The target is ClpS, the bacterial ATP-dependent Clp protease adapter protein.

Target sequence: MQTKKSSQTKIKIKDFKPNLFKVLLLNDDVTTMDFVVMILINVFNKNQDEAINLMLKIHELGSAVCGIYTKDIAQTKQMEVINLAKKFGFPLKCILKEE

Starting antibody Fv, numbered sequentially along each chain: VH: EVQLVESGGGLVQPGGSLRLSCAASGFLLFIYRMNWVRQAPGKGLEWVGEIRSSHRGSTTHYAESVKGRFTISRDDSKNSLYLQMNSLKTEDTAVYYCARENEFSDLIRNKPVNEFPWGQGTTVTVSS VL: DIVMTQTPLSLSVTPGQPASISCKSSQSLVRSKGRTLLNWVLQKPGQSPQRLIYEDSNRDSGVPDRFSGSGSGTDFTLKISRVEAEDVGVYYCMQTLSYLTFGQGTKLEIK

The predicted pose of the binder on its target:
């Protein structure tokens, strides 16, 4: 047990850290600028400047990371985006990538 | 659908004050540059002032004819634009329009963001 | 301040005939990458203004193809190939490079 105290401490800090997932929004030619900004504020808790900057980045680069979360939270954010996009009739895509 | 609806016009005496509102629906005001434009009876269109997007610091600018007397503000929680008019003069008599301008047309392509919608206007009459 | 000068100020046209409106700006309206920030706006009788042409030559959605815009950095033209009764109103050129400024307007009437 004592020889494992240092290993268990390293295992506790290092090995049990949950995997993080990037949540990305993808550009499309239908989803409005306003809707993307609304999503970034309401789902990803961005302020106005951050949301506009990310919206412009999504357009310029085709996608952008909107947040990094544990798997359960990332999946919740993804589902929130999907549900809002369906409600407002937009084809906005939201994907997860393990970090 | 995108809509702009002005209100608050009326009859006011010289030296008086009036506050115009422009309620927006179908889009988020803080993303856009918003303009006030007026038209005196039988005259052409005259720019009054602007408020820029929050990304551009929501800075305001005014025509010289109204600078110091008019103030443009925006309430994001109500998605509404305002024009506070003080020290009104008879030459301020006009129909007042709000109009939306896209500041990001250089950066955004292949999206329906190049529209330039106008409201229906609200009439301000300044007379004794 | 960018001054916009419009001619003529009044135009009376027989239906089916062409019409042409000129606009000159006191300075170039060309921004980086060649975009020209000149617009044409129509105000029909009793209505709010509505934009017809943006960036010199692009028609807004729903604008008939008989309307065309052209120009160089300071000299601009709006043409209507065949004027119809619904085209009556006042036409303004409007620059968006530095705030908004408008030409004096051209009143188009049917004779």
């Amino acid at each position: 047990m004592q020889t494992k105290k240092s290993s268990q401490t390293k295992i506790k800090i290092k090995d049990f850290k949950p995997n993080l997932f990037k949540v990305l929004l993808l550009n499309d030619d239908v989803t409005t600028m306003d809707f993307v900004v609304m999503i970034l504020i309401n789902v990803f808790n961005k302020n106005q400047d951050e949301a506009i900057n990310l919206m412009l980045k999504i357009h310029e680069l085709g996608s952008a990371v909107c947040g990094i979360y544990t798997k359960d939270i990332a999946q919740t954010k993804q589902m929130e985006v999907i549900n809002l996009a369906k409600k407002f009739g937009f084809p906005l895509k939201c994907i997860l990538k393990e970090e | 659908e995108v809509q702009l609806v002005e209100s608050g016009g009326g009859l006011v005496q010289p030296g008086g004050s009036l506050r115009l509102s422009c309620a927006a629906s179908g889009f988020l005001l803080f993303i856009y540059r918003m303009n006030w434009v007026r038209q005196a009876p039988g005259k052409g269109l005259e720019w009054v002032g602007e408020i820029r997007s929050s990304h551009r610091g929501s800075t305001t600018h005014y025509a010289e004819s109204v600078k110091g007397r008019f103030t443009i503000s925006r309430d994001d929680s109500k998605n509404s634009l305002y024009l506070q008019m003080n020290s009104l003069k008879t030459e301020d008599t006009a129909v007042y329009y709000c109009a939306r301008e896209n500041e990001f047309s250089d950066l955004i392509r292949n999206k329906p963001v190049n529209e330039f919608p106008w409201g229906q206007g609200t009439t301000v009459t300044v007379s004794s | 301040d960018i001054v916009m000068t419009q001619t003529p100020l009044s135009l009376s046209v027989t239906p089916g005939q062409p019409a042409s409106i000129s606009c000159k700006s006191s300075q170039s309206l060309v921004r980086s990458k060649g975009r020209t920030l000149l617009n044409w706006v129509l105000q029909k009788p009793g209505q709010s203004p509505q934009r017809l042409i943006y960036e010199d030559s692009n028609r807004d959605s729903g604008v008939p193809d008989r309307f065309s815009g052209s120009g160089s950095g300071t000299d601009f033209t709006l043409k209507i190939s065949r004027v119809e009764a619904e085209d009556v109103g006042v036409y303004y050129c409007m620059q968006t490079l530095s705030y908004l400024t408008f030409g004096q307007g051209t009143k188009l009437e049917i004779k």

Nobody has measured binding here; every structure and outcome is a computed prediction.

## Round 1: Polar side chains

Suppose the starting design, our first parent, acquires heavy-chain leucine 28 to glutamine, isoleucine 108 to asparagine and proline 112 to glutamine: which way does binding move? Downward, the prediction says. Heavy-chain Leu28 rests on target Asp34, Val37 and Met38, and heavy-chain Ile108 on target Met33, Met55, Leu56 and His59. Their replacements lose this packing, probably because amides suit these largely greasy patches poorly.

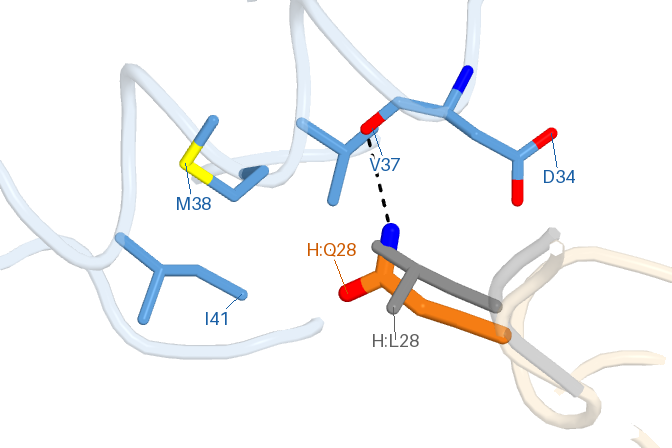
Heavy-chain leucine 28 to glutamine, old side chain gray and new orange, with target Asp34, Val37, Met38 and Ile41 in blue. Each close-up shows one of several predicted models, with close polar atoms joined by dashes; only those that persist from model to model count as bonds in the text.

## Round 2: Smaller side chains

Is predicted binding lower or higher after heavy-chain tyrosine 32 to valine, serine 54 to glycine and phenylalanine 104 to leucine? Far lower, with no reliable placement of the antibody. In the parent, the rings cover target Met33, Asp34, Ile52 and Leu56, while the tyrosine and serine hydrogen-bond to target Asp34 and Gln48, respectively. Removing rings and hydroxyls together plausibly takes away too much.

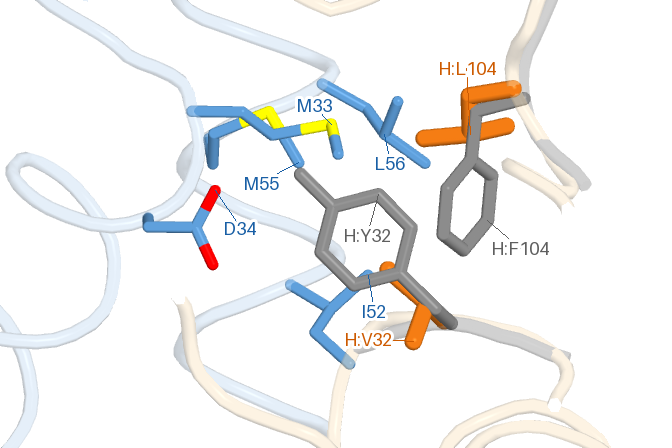
Heavy-chain phenylalanine 104 to leucine and tyrosine 32 to valine, overlaid on the parent's pose, with target Met33, Asp34, Ile52, Met55 and Leu56.

## Round 3: A hydroxyl and a branch

Is it true that heavy-chain phenylalanine 104 to tyrosine and leucine 107 to isoleucine leave binding unaffected? No, it is predicted to rise. The ring keeps target Ile52 and Leu56 but leaves Met33. The isoleucine preserves a backbone hydrogen bond to target His59 and extends its packing from Leu56 to His59 and Glu60. Its branching may fit that helix better, though neither mutation is tested alone. Both join the parent.

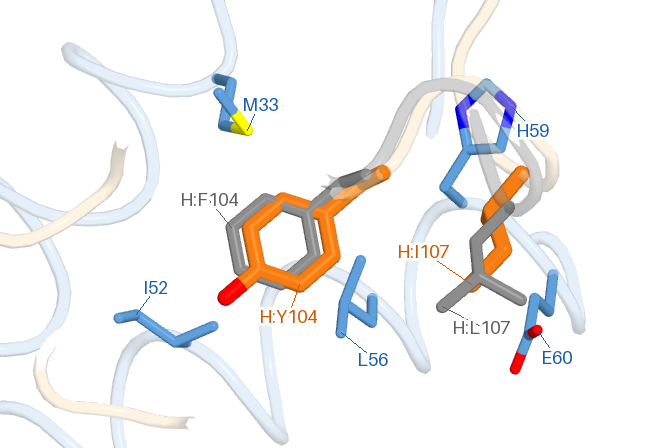
Heavy-chain phenylalanine 104 to tyrosine and leucine 107 to isoleucine, with target Met33, Ile52, Leu56, His59 and Glu60.

## Round 4: Positions 28 and 108

Do heavy-chain leucine 28 to histidine and isoleucine 108 to asparagine undermine what the parent does well? Yes, predicted binding falls sharply, and the pose becomes uncertain. The parent's leucine bonds through its backbone to target Asp34, and its isoleucine lies against target Met55 and His59. As in round 1, losing hydrophobic side chains is a reasonable suspect.

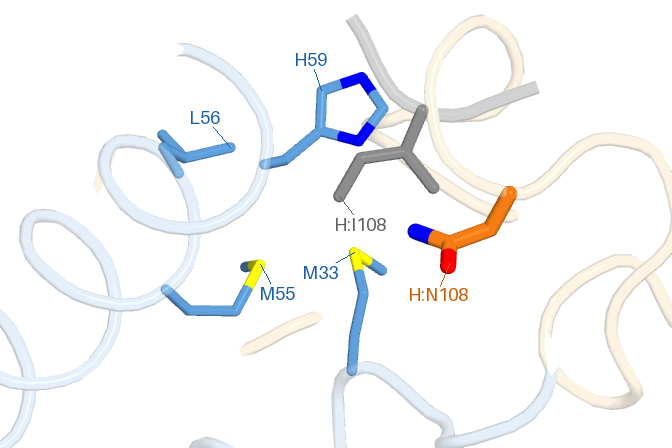
Heavy-chain isoleucine 108 to asparagine, with target Met33, Met55, Leu56 and His59.

## Round 5: Positions 28 and 54

If the parent takes on heavy-chain leucine 28 to valine and serine 54 to arginine, where does binding go? Steeply downward in the model, which finds no convincing pose. Valine branches close to the backbone that bonds to target Asp34, while bulky arginine replaces a serine bonded to target Gln48. Either could disturb the fit.

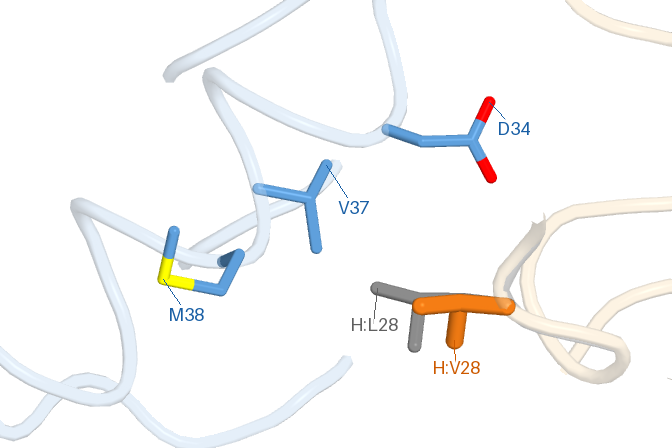
Heavy-chain leucine 28 to valine, overlaid on the parent's pose, with target Asp34, Val37 and Met38.

## Round 6: Position 56

Should we expect lower or higher binding after heavy-chain arginine 56 to alanine? Lower, by prediction. Neither side chain holds a lasting target contact, but the hydrogen bond from heavy-chain Ser54 to target Gln48 disappears, suggesting an indirect effect through the CDR-H2 loop.

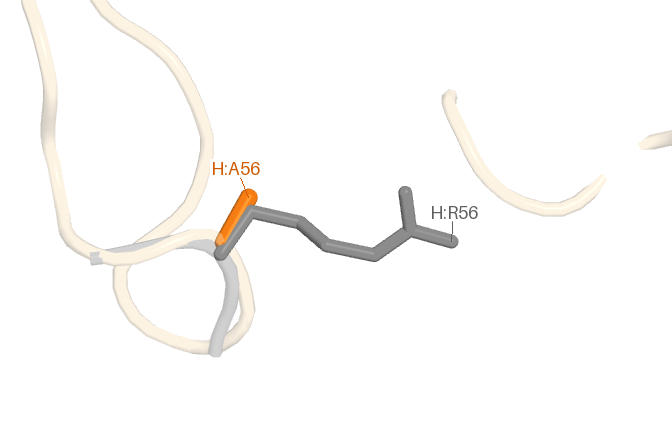
Heavy-chain arginine 56 to alanine, with no target residue close enough to draw.

## Round 7: An acid in CDR-H3

Would heavy-chain valine 113 to aspartate leave binding as it is? No, modelled binding rises. Valine simply leans on target Met33; aspartate keeps that contact, adds target Thr32 and hydrogen-bonds to the Met33 backbone. Carboxylates suit the exposed backbone amides at the start of a helix, which may outweigh repulsion from nearby target Asp34. The mutation is carried forward.

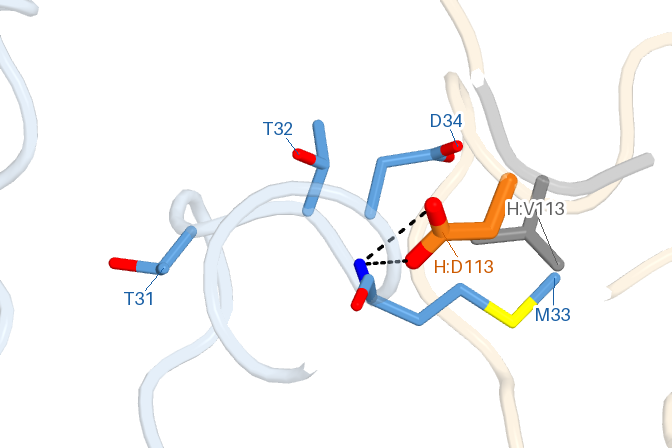
Heavy-chain valine 113 to aspartate, with target Thr31, Thr32, Met33 and Asp34.

## Round 8: Valines in CDR-H1

Do heavy-chain leucine 28 to valine and isoleucine 31 to valine erode the parent's strengths? Yes, severely in the prediction, leaving no trustworthy pose. The parent's isoleucine sits against target Met33, Asp34 and Val37, and its leucine's backbone bonds to that same Asp34. Heavy-chain Val28 also features in round 5, which casts suspicion on it without isolating it.

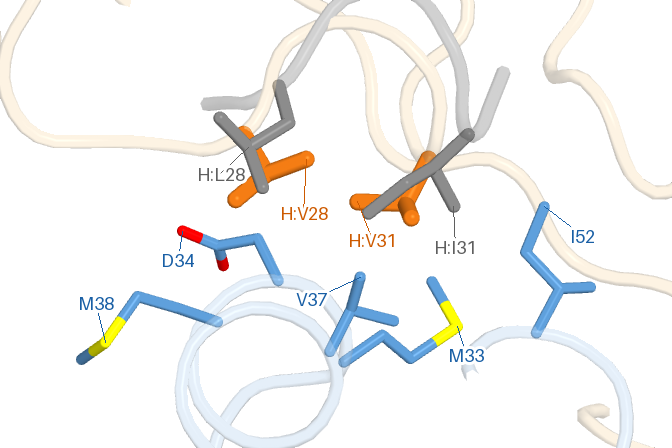
Heavy-chain isoleucine 31 to valine and leucine 28 to valine, with target Met33, Asp34, Val37, Met38 and Ile52.

## Round 9: A charge in CDR-H1

Imagine heavy-chain phenylalanine 27 to arginine: which direction does binding take? Downward, as computed. Phenylalanine only grazes target Asp34, whereas arginine forms a salt bridge with it. But heavy-chain Tyr32 loses its packing and hydrogen bond with that aspartate, and heavy-chain His55 loses its backbone bond to target Asp49. The new bridge seems to cost more than it brings.

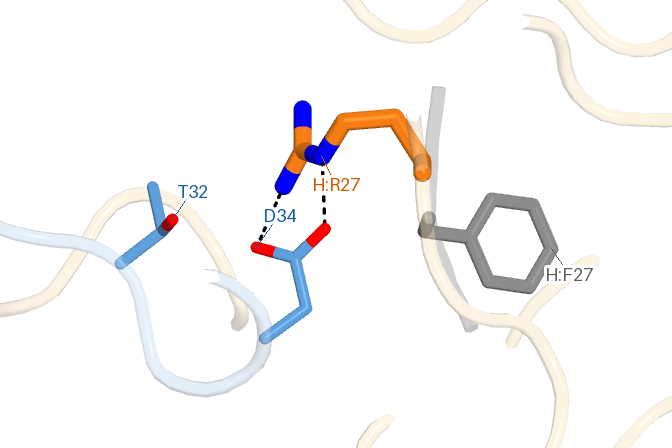
Heavy-chain phenylalanine 27 to arginine, with target Thr32 and Asp34.

## Round 10: Across CDR-H2 and CDR-H3

Does binding end up lower or higher with heavy-chain histidine 55 to leucine, asparagine 110 to aspartate and aspartate 113 to glutamate? Lower, the model says. Leucine trades histidine's hydrogen bond to target Asn53 for packing, and heavy-chain Asp110 loses asparagine's bond to the target Thr31 backbone. Glutamate keeps its predecessor's contacts, so the lost hydrogen bonds are the likelier cause.

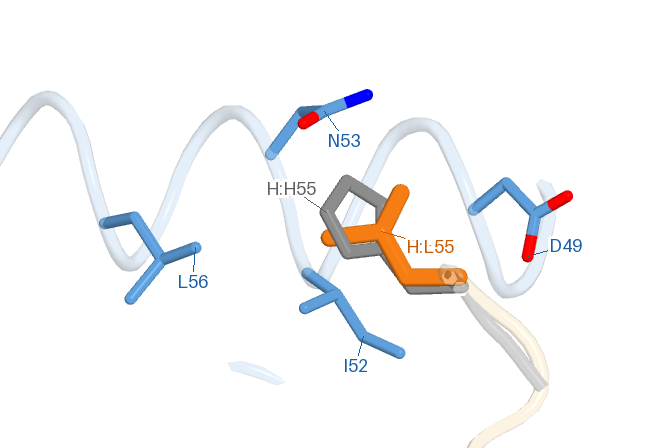
Heavy-chain histidine 55 to leucine, with target Asp49, Ile52, Asn53 and Leu56.

## Round 11: Position 112

Is binding indifferent to heavy-chain proline 112 to arginine? No, it is expected to rise. Proline merely brushes target Thr32, while arginine settles against it, perhaps helped by its longer reach or a freer backbone. The parent takes up this mutation.

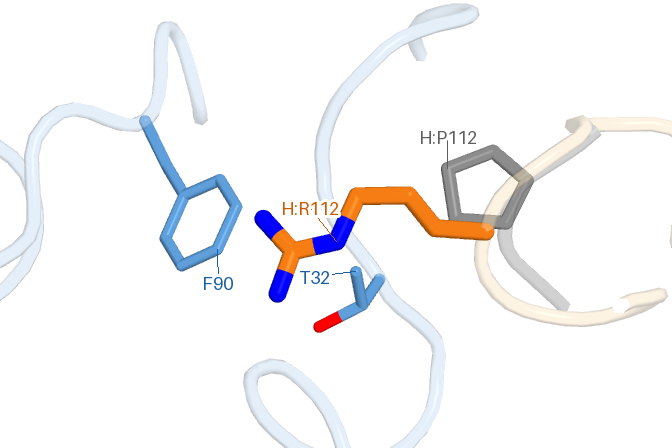
Heavy-chain proline 112 to arginine, with target Thr32 and Phe90.

## Round 12: Rings and a methyl group

Do heavy-chain phenylalanine 27 to tyrosine, isoleucine 31 to valine and tyrosine 104 to histidine undercut the parent? Yes, predicted binding drops. The first two preserve their contacts, and heavy-chain Leu28 even gains packing. Histidine, however, exchanges target Ile52 for Met33 while keeping Leu56; a smaller, more polar ring may cover this hydrophobic surface less well.

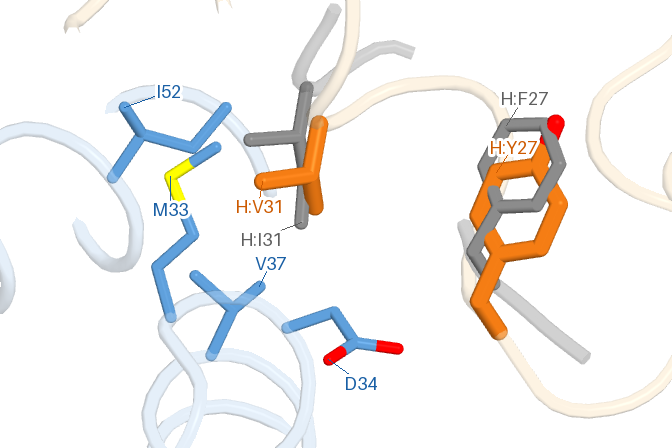
Heavy-chain isoleucine 31 to valine and phenylalanine 27 to tyrosine, with target Met33, Asp34, Val37 and Ile52.

## Round 13: Position 106

Were the parent to acquire heavy-chain aspartate 106 to histidine, where would binding move? Probably nowhere; the prediction stays about flat. Neither residue steadily engages the target, which may explain the tolerance. The parent keeps its aspartate.

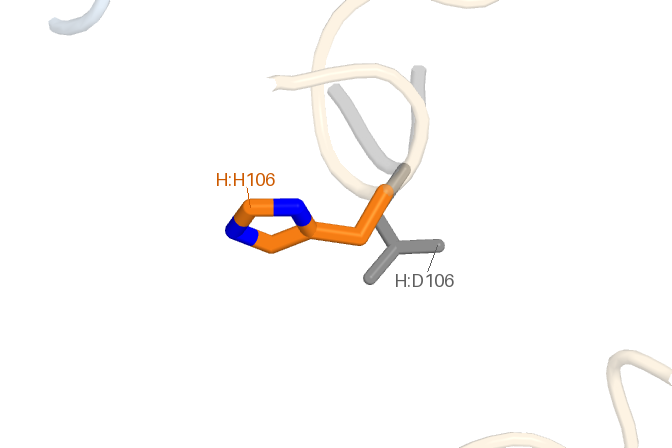
Heavy-chain aspartate 106 to histidine, with no target residue near enough to show.

## Round 14: Both chains

Is binding lower or higher after heavy-chain leucine 29 to phenylalanine and arginine 56 to alanine, plus light-chain serine 98 to glycine? Higher in the model, and all three enter the parent. None of these positions holds a target contact before or after, but heavy-chain Leu28, His55 and Ile108 gain packing against target Asp34, Asp49 and Met55, respectively. The loops may be settling differently. The alanine alone is unfavorable in round 6, so its companions or the changed parent presumably matter.

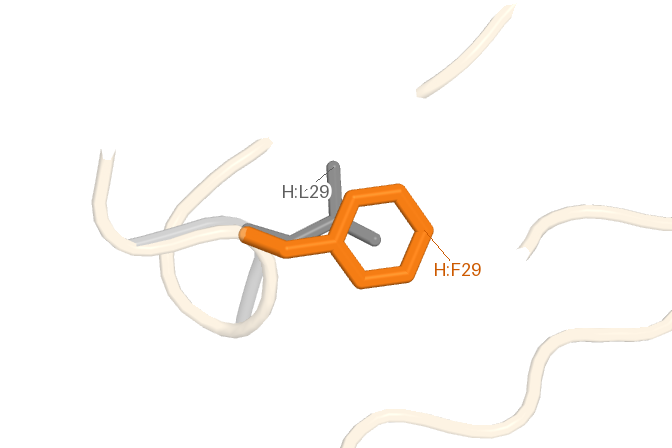
Heavy-chain leucine 29 to phenylalanine, with no target residue within drawing range.

## Round 15: Position 54

Is it true that heavy-chain serine 54 to lysine leaves binding unaffected? Yes, essentially, as predicted. By now the serine only skims target Gln48, and lysine finds no stable partner, so little seems to be at stake. The serine stays.

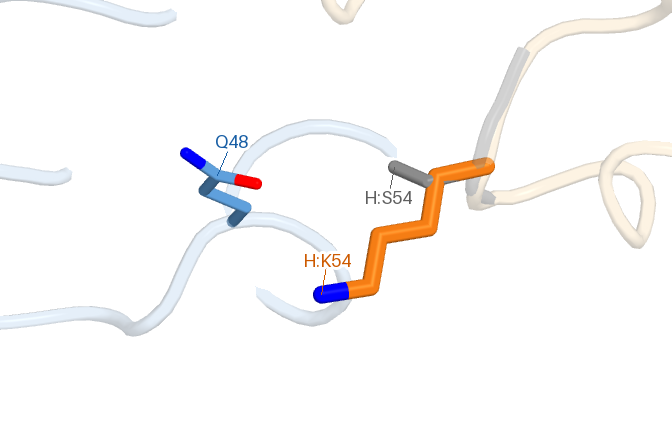
Heavy-chain serine 54 to lysine, with target Gln48.

## Round 16: Positions 30 and 102

Do heavy-chain phenylalanine 30 to tyrosine and asparagine 102 to histidine undermine the parent? Yes, computed binding falls a long way. Tyrosine retains target Val37, Gln48 and Ile52 and adds a hydrogen bond to the Gln48 backbone. Yet histidine scarcely reaches target Met33, where asparagine packs, and heavy-chain Ile31 and Tyr32 lose that methionine too. Heavy-chain Ile108 also releases target Met55. The lost packing plausibly outweighs the added bond.

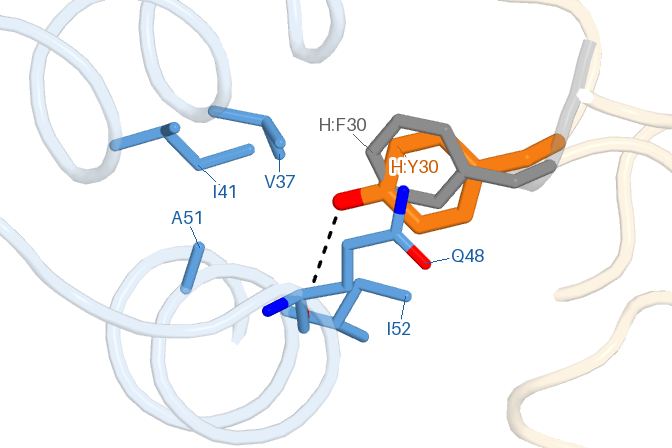
Heavy-chain phenylalanine 30 to tyrosine, with target Val37, Ile41, Gln48, Ala51 and Ile52.

## What ClpS wants from a binder

The best design comes from round 14 and is predicted to bind far better than the start, with a confidently modelled interface. It carries heavy-chain Phe29, Ala56, Tyr104, Ile107, Arg112 and Asp113, and light-chain Gly98.

Final sequence: VH: EVQLVESGGGLVQPGGSLRLSCAASGFLFFIYRMNWVRQAPGKGLEWVGEIRSSHAGSTTHYAESVKGRFTISRDDSKNSLYLQMNSLKTEDTAVYYCARENEYSDIIRNKRDNEFPWGQGTTVTVSS VL: DIVMTQTPLSLSVTPGQPASISCKSSQSLVRSKGRTLLNWVLQKPGQSPQRLIYEDSNRDSGVPDRFSGSGSGTDFTLKISRVEAEDVGVYYCMQTLGYLTFGQGTKLEIK

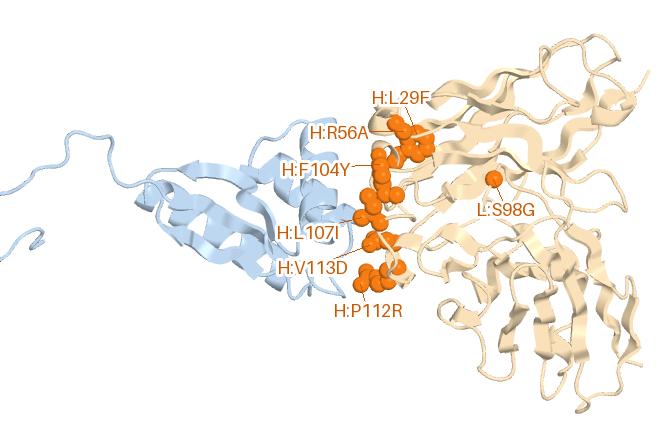
The final complex, target pale blue and binder pale orange, with side chains that differ from the start as orange spheres.

The predictions favor hydrophobic and aromatic heavy-chain side chains over the target's helices. Heavy-chain Leu28, Phe30, Ile31 and Tyr32 cover the surface around target Met33 and Val37, with heavy-chain Asn102 also against that methionine. Heavy-chain Tyr104, Ile107 and Ile108 cover the face running from target Ile52 to Glu60.

Around this packing, they favor well-placed polar groups: heavy-chain Tyr32 bonding to target Asp34, heavy-chain His55 to target Asn53, and heavy-chain Asp113 to the target Met33 backbone. The long heavy-chain Arg112 lies against target Thr32 and Phe90.

They disfavor combinations that shorten heavy-chain Leu28, make it or Ile108 polar, or shrink the rings at heavy-chain positions 32 and 104, although none of those mutations is tested alone. They also argue against adding a salt bridge or hydrogen bond at the expense of existing contacts around target Met33 and Asp34.